The target is an EF-hand protein from Anaeramoeba ignava.

Target sequence: MSELTQEQKEKLQEVFDLFDYNLDGKIEFDQLGSLIRAAGQFPTDTEIQEIIENFKQNETEVDFDKFLELIQRFEGAKEQKEEELIKAFSTLDKENNGFVLASDLRYALTKLGTPLPRDVVTQMIKEVGMDSDGKINYKEFVKMMIQK

Starting minibinder: SSFLIDFFVFNAMAIFVRRLRKLEKKIEKVFKDKKDKKKKDKKLQKIKKKFRKAPKDFEKTGDHKEFAEAFKELFNELREVEKEVEKDAKKKQ

Backbone model:
């Protein structure tokens, strides 16, 4: 992807404006990781630190044009991130058929590893959408969330 | 599985932004009275301020549970404004 569409830029502007609480068109570096993640990207902390280090020493903020540049950079890595997320979902895909039971996903997110509140998990599963059998097509879900 | 937890935790931000955007567009479309619109916009500004705080706190602590609880509260507050807008939109029909 060499250029962002006008629709993509409009959605990114809405995300940027949400973080631009000073209304000065700039976002502080200490929010950069969260800003990029709210835009649907999955940077590592190391990647964020490397980005910050490439700015001049007297710079502490990014403007919208720079934000678009950074998002376009992460767009180039989306296929790899998509593969990683699909692999994580596949550990819950008992039948190896591209679907996970919503109940298994809820159990994994609330009982295994770092527990999330059940209400939050329930809301997120509703946003994903499950079929009549209580199953989630996780490849489509990942594609939808990453490719927005 | 921490990668999957991170995905769900940070997707809460994207979901919240999408619902907030839809609500803002509905307020602009439905409410022509500056007083009603201003009242709703003021409530949304309070919610936006709270939204900005949660990711900032997470960057300092890395606490996924605190982050998730903050977004549960944010979704509840957003839902309350959504209900109010829907109720007031019916009165204007």
């Amino acid at each position: 992807m060499s250029e962002l569409t006008q629709e993509q830029k409009e959605k990114l502007q809405e995300v940027f404006d949400l973080f631009d609480y000073n209304l000065d068109g700039k976002i502080e570096f200490d929010q950069l990781g969260s800003l990029i993640r709210a835009a649907g990207q999955f940077p590592t902390d190391t990647e964020i630190q490397e980005i910050i280090e490439n700015f001049k020493q007297n710079e502490t903020e990014v403007d919208f044009d720079k934000f678009l540049e950074l998002i376009q950079r992460f767009e180039g890595a989306k296929e790899q991130k998509e593969e990683e997320l699909i692999k994580a979902f596949s550990t819950l895909d008992k039948e190896n058929n591209g679907f996970v039971l919503a109940s298994d996903l809820r159990y994994a997110l609330t009982k295994l590893g770092t527990p999330l509140p059940r209400d939050v998990v329930t809301q997120m599963i509703k946003e994903v959408g499950m079929d009549s059998d209580g199953k989630i097509n996780y490849k489509e879900f990942v594609k939808m969330m990453i490719q927005k | 599985s921490s990668f999957l937890i991170d995905f769900f935790v940070f997707n809460a931000m994207a979901i919240f932004v999408r619902r907030l955007r839809k609500l803002e567009k509905k307020i602009e479309k439905v409410f022509k009275d500056k007083k009603d619109k201003k009242k709703k916009d003021k409530k949304l500004q309070k919610i936006k301020k709270k939204f900005r705080k949660a990711p900032k706190d997470f960057e300092k602590t890395g606490d996924h549970k605190e982050f998730a609880e903050a977004f549960k509260e944010l979704f509840n507050e957003l839902r309350e404004v959504e209900k109010e807008v829907e109720k007031d939109a019916k009165k204007k029909q």

All structures and binding outcomes below were predicted by computer, and none was measured.

## Round 1

The swap F8->H replaced a helix 1 ring that lay among the target's F89, L105, L109, L116, M124 and F141. It was predicted to be damaging, and the starting design remained the incumbent. No reliable complex emerged, probably because polar histidine suits this hydrophobic pocket poorly.

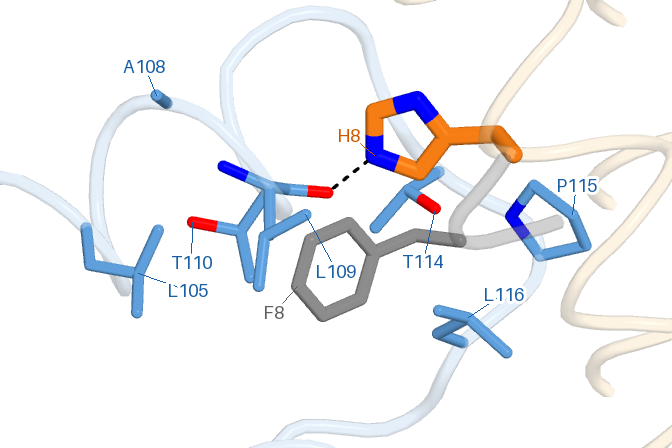
F8->H near target L105, L109 and L116, with the old side chain gray, the new one orange and target residues blue. Each close-up shows one of several predicted models, with close polar atoms joined by dashes; the text counts only contacts that most of the models share.

## Round 2

F7->M + F10->N + F51->P replaced rings touching the target's F42, L85 and M145 (F7), R37 (F10), and L18 and F19 (F51). The variant underperformed in silico and could not be placed with confidence. Proline may have disrupted helix 2, though any of the swaps could have contributed.

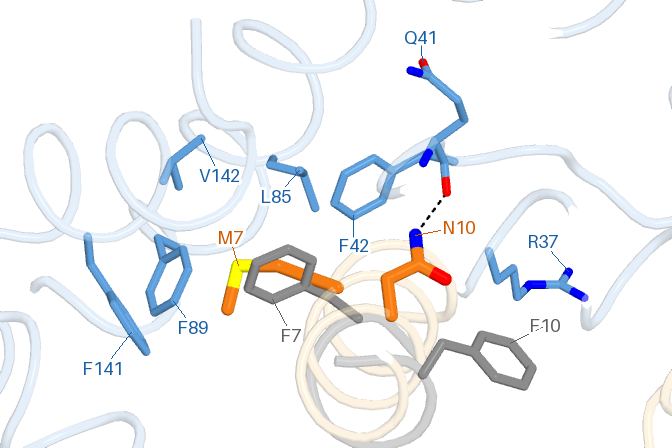
F7->M + F10->N with target R37, F42 and L85.

## Round 3

F7->I + F8->M changed the neighboring rings facing target L85 and F89. The pair was predicted to be tolerated, with no clear gain, so the incumbent stayed. I7 kept target F42 and L85, while M8 touched F89, L109 and M145. Flexible, nonpolar methionine apparently could stand in for the ring here.

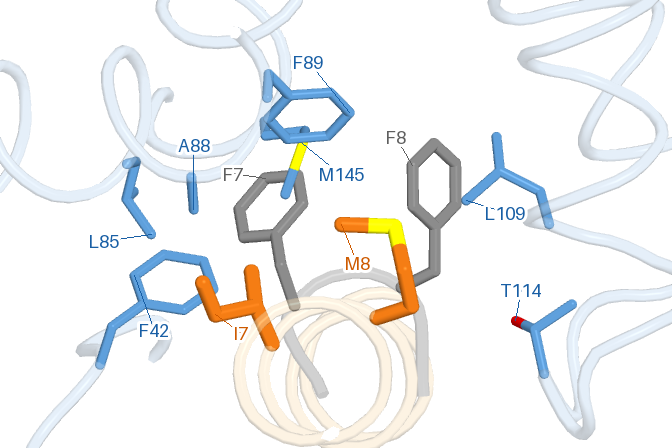
F7->I + F8->M with target F42, L85, F89, L109 and M145.

## Round 4

In F7->I + A12->F + K65->R, F7 had rested on target F42, L85 and M145, A12 had grazed M124, and K65, on helix 3, had brushed P115. The variant came out far ahead in the prediction and became the incumbent.

I7 held target L85 and M145, F12 spread over Q123, M124 and E127, and R65 met P117. Target E127 traded its salt bridge with binder R18 for one with R19, and binder E69 and F75 reached V120 and E127. A ring covering surface that alanine left open is a plausible explanation, but no swap was tested alone.

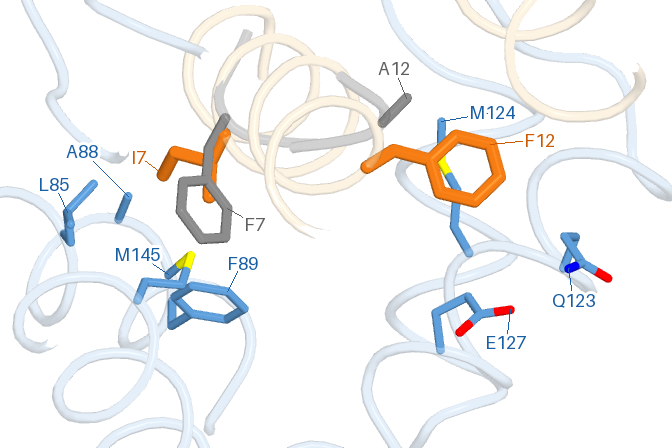
F7->I + A12->F with target L85, M145, Q123, M124 and E127.

## Round 5

F10->Y + D41->L + H64->D altered a ring against target R37, a helix 2 residue with no lasting target contact, and a helix 3 histidine skimming L116. This was predicted to diminish binding sharply. Without a trustworthy complex, the cause stayed unclear.

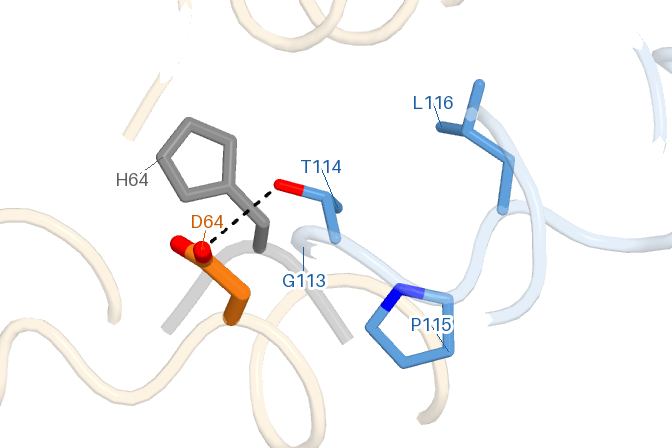
H64->D with target T114, P115 and L116.

## Round 6

F8->I + F12->A replaced the rings against target F89, L105, L109 and F141 (F8) and Q123, M124 and E127 (F12). The result was far inferior by the score, with no dependable placement. Alanine presumably uncovered the M124 patch, and branched isoleucine may have fitted the pocket badly.

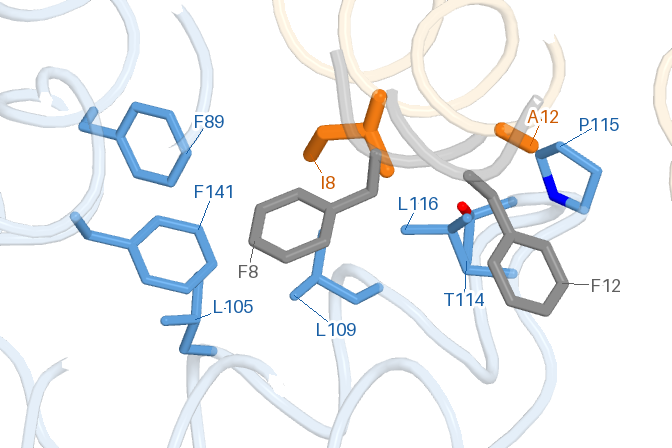
F8->I + F12->A with target F89, L105, L109 and F141.

## Round 7

F3->Y + L4->F + F51->Y changed residues lying on target E84, L85 and A88 (F3), A88, F89 and L92 (L4), and L18 and F19 (F51). The variant came out behind in the prediction. Y3 moved to target T44 and hydrogen-bonded to K81, F4 exchanged L92 for L105, and Y51 kept its partners. Binder V17 also lost target L18. The new hydrogen bond may not have repaid the lost nonpolar packing.

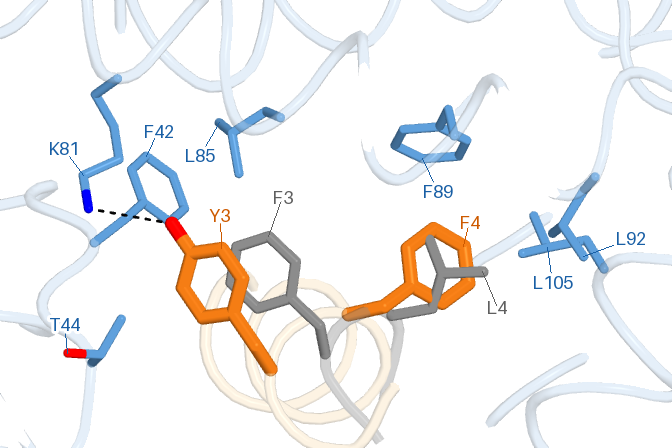
F3->Y + L4->F with target T44, K81, L85, F89 and L105.

## Round 8

R18->K + K56->P replaced an arginine against the like-charged target K148 and a lysine just reaching Q31. The pair underperformed badly in silico. K18 held no lasting contact and P56 only skimmed target D30 and S34, although binder E59 gained a salt bridge to R37. A second proline directly after binder P55 may have distorted helix 2.

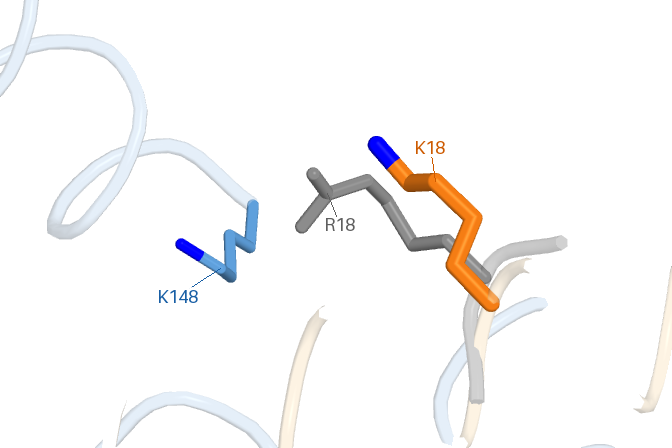
R18->K with target K148.

## Round 9

F8->S + E59->N replaced the ring in the target's F89 pocket and a helix 2 glutamate against D30. It was predicted to be severely damaging. The binder shifted: S8 found no stable partner, binder L4 left target A88 and L92, and N59 hydrogen-bonded to the backbone of D30. Small, polar serine probably could not anchor helix 1.

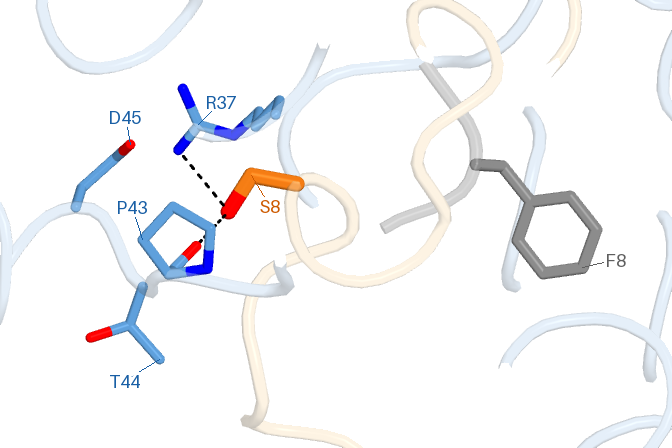
F8->S with target R37, P43, T44 and D45, the old binder laid onto the new pose.

## Round 10

R52->A + E59->Q changed helix 2 residues resting on target Y21 and D30, respectively. The prediction put the variant far behind. A52 still touched Y21 and made a backbone hydrogen bond to target Q31, while Q59 made only glancing contacts. Binder K56 gained a salt bridge to D30, but F3, I7 and F12 lost target L85, M145 and Q123, respectively. Helix 1 may have loosened, for reasons the local contacts did not reveal.

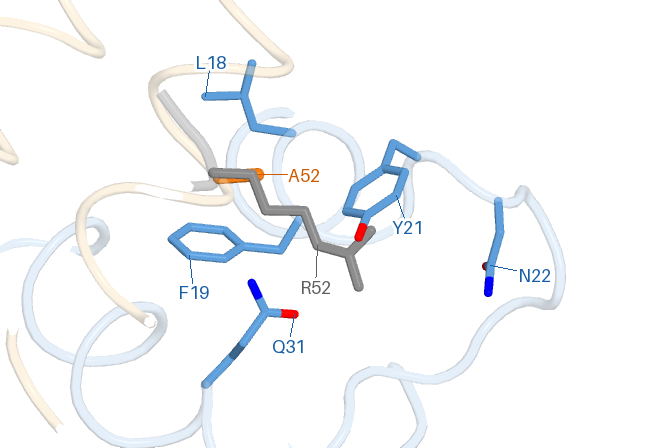
R52->A with target L18, Y21 and Q31.

## Round 11

F8->Y + F12->L changed the rings facing the target's F89 pocket and M124 patch. The variant was markedly inferior by the score, and its position on the target was uncertain. Burying a hydroxyl among nonpolar residues was probably costly, and leucine may have covered less of the patch.

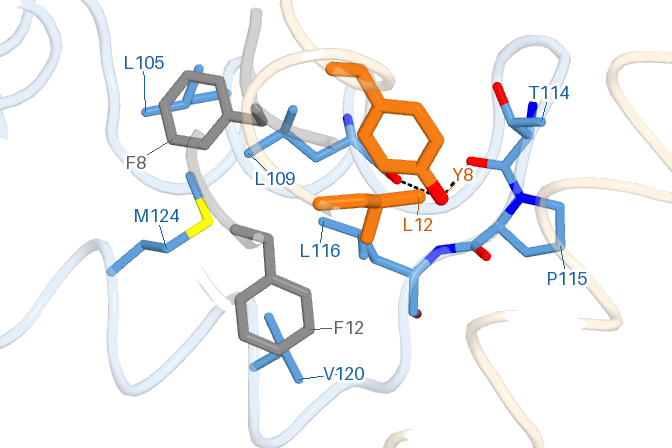
F8->Y + F12->L with target L105, L109, L116 and M124.

## Round 12

R21->V replaced a helix 1 arginine that formed a salt bridge with target E14 but also lay against the positively charged K11. The swap was predicted to boost binding, and the variant became the incumbent. V21 still rested on E14. Relief of the repulsion from K11 may have outweighed the loss of the salt bridge.

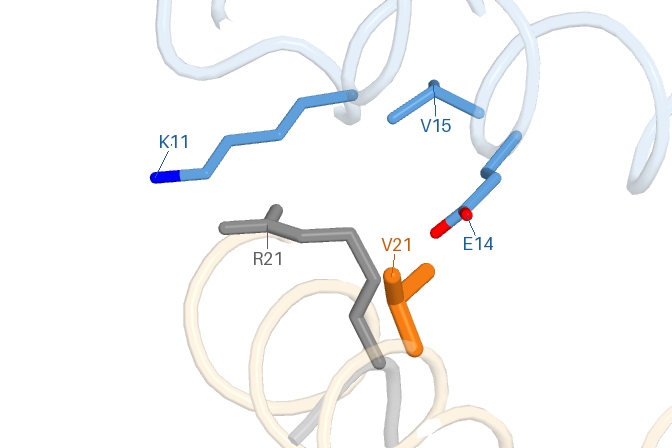
R21->V with target K11, E14 and V15.

## Round 13

L4->Y + F8->Y + L20->E replaced residues on target A88, F89 and L92 (L4), in the F89 pocket (F8), and on L18 (L20). The variant fell far behind in the prediction, yielding no credible complex. Each swap brought a polar group to a nonpolar surface, so all three were suspects.

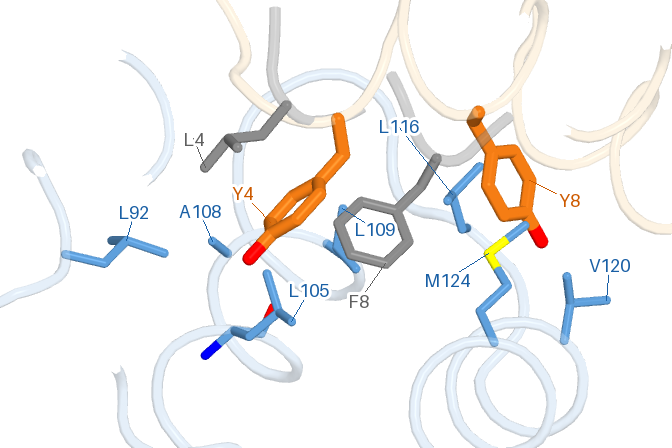
L4->Y + F8->Y with target L92, L105, L109 and M124, the variant laid onto the earlier design's pose.

## Round 14

In I15->F + V21->R + R52->E, I15 had grazed target E127, V21 had touched E14, and R52 had lain on Y21 while hydrogen-bonding to the backbone of L18. Predicted binding diminished greatly, and no convincing arrangement was found. R21 restored the residue disfavored in round 12, and E52 may have been repelled by target D17, but the effects could not be separated.

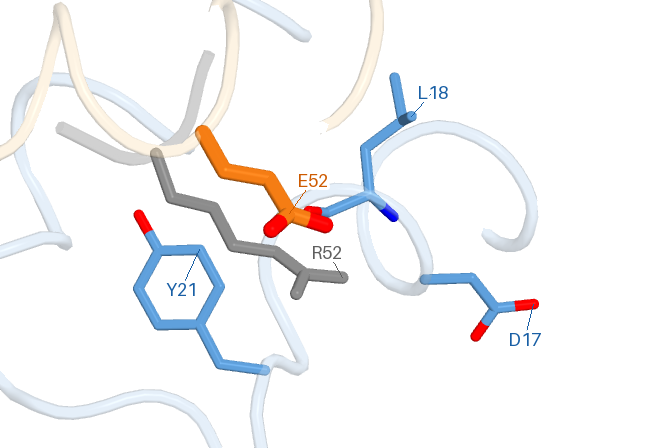
R52->E with target D17, L18 and Y21.

## Round 15

R52->N + P55->I replaced the arginine against target L18 and Y21 and a helix 2 proline on F19 and S34. The pair outperformed the incumbent in silico and took its place. N52 only brushed L18 and Y21, while I55 kept the proline's partners. Binder I15 gained target V128, and E59 met Q31 while sitting near the like-charged D30. Removing proline may have steadied helix 2, though neither swap was isolated.

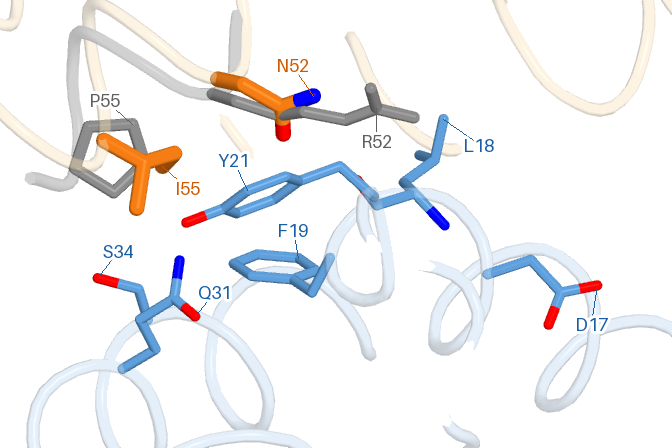
R52->N + P55->I with target L18, F19, Y21 and S34.

## The best design

The round 15 design was best overall and far superior to the start by the score. It carried F7->I + A12->F + R21->V + R52->N + P55->I + K65->R.

Final sequence: SSFLIDIFVFNFMAIFVRRLVKLEKKIEKVFKDKKDKKKKDKKLQKIKKKFNKAIKDFEKTGDHREFAEAFKELFNELREVEKEVEKDAKKKQ

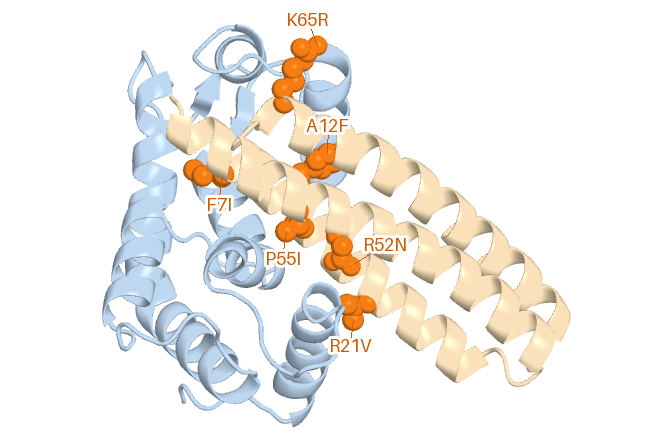
The final complex, with the target pale blue, the binder pale orange and side chains that differ from the start as orange spheres.

## What the target wants

The predictions favor a hydrophobic face on binder helix 1, centered on F8 in the pocket of target F89, L105, L109, M124 and F141. Methionine was tolerated there alongside I7. The best design also set F3, L4 and I7 along target L85, A88, L92 and M145, a large F12 over M124, and F10 and M13 against R37.

At target L18 and F19, the favored arrangement was nonpolar, with binder V17, L20, F51 and I55. Neutral valine beat arginine at binder position 21, near target K11. Modelled salt bridges joined binder R19 and R79 to target E127, and K72 to D119, though their value was not tested separately.

The predictions argue against polar side chains at binder position 8. More tentatively, since these swaps came in combinations, they also disfavor shrinking F12, adding polar groups to the nonpolar faces, and introducing proline into helix 2.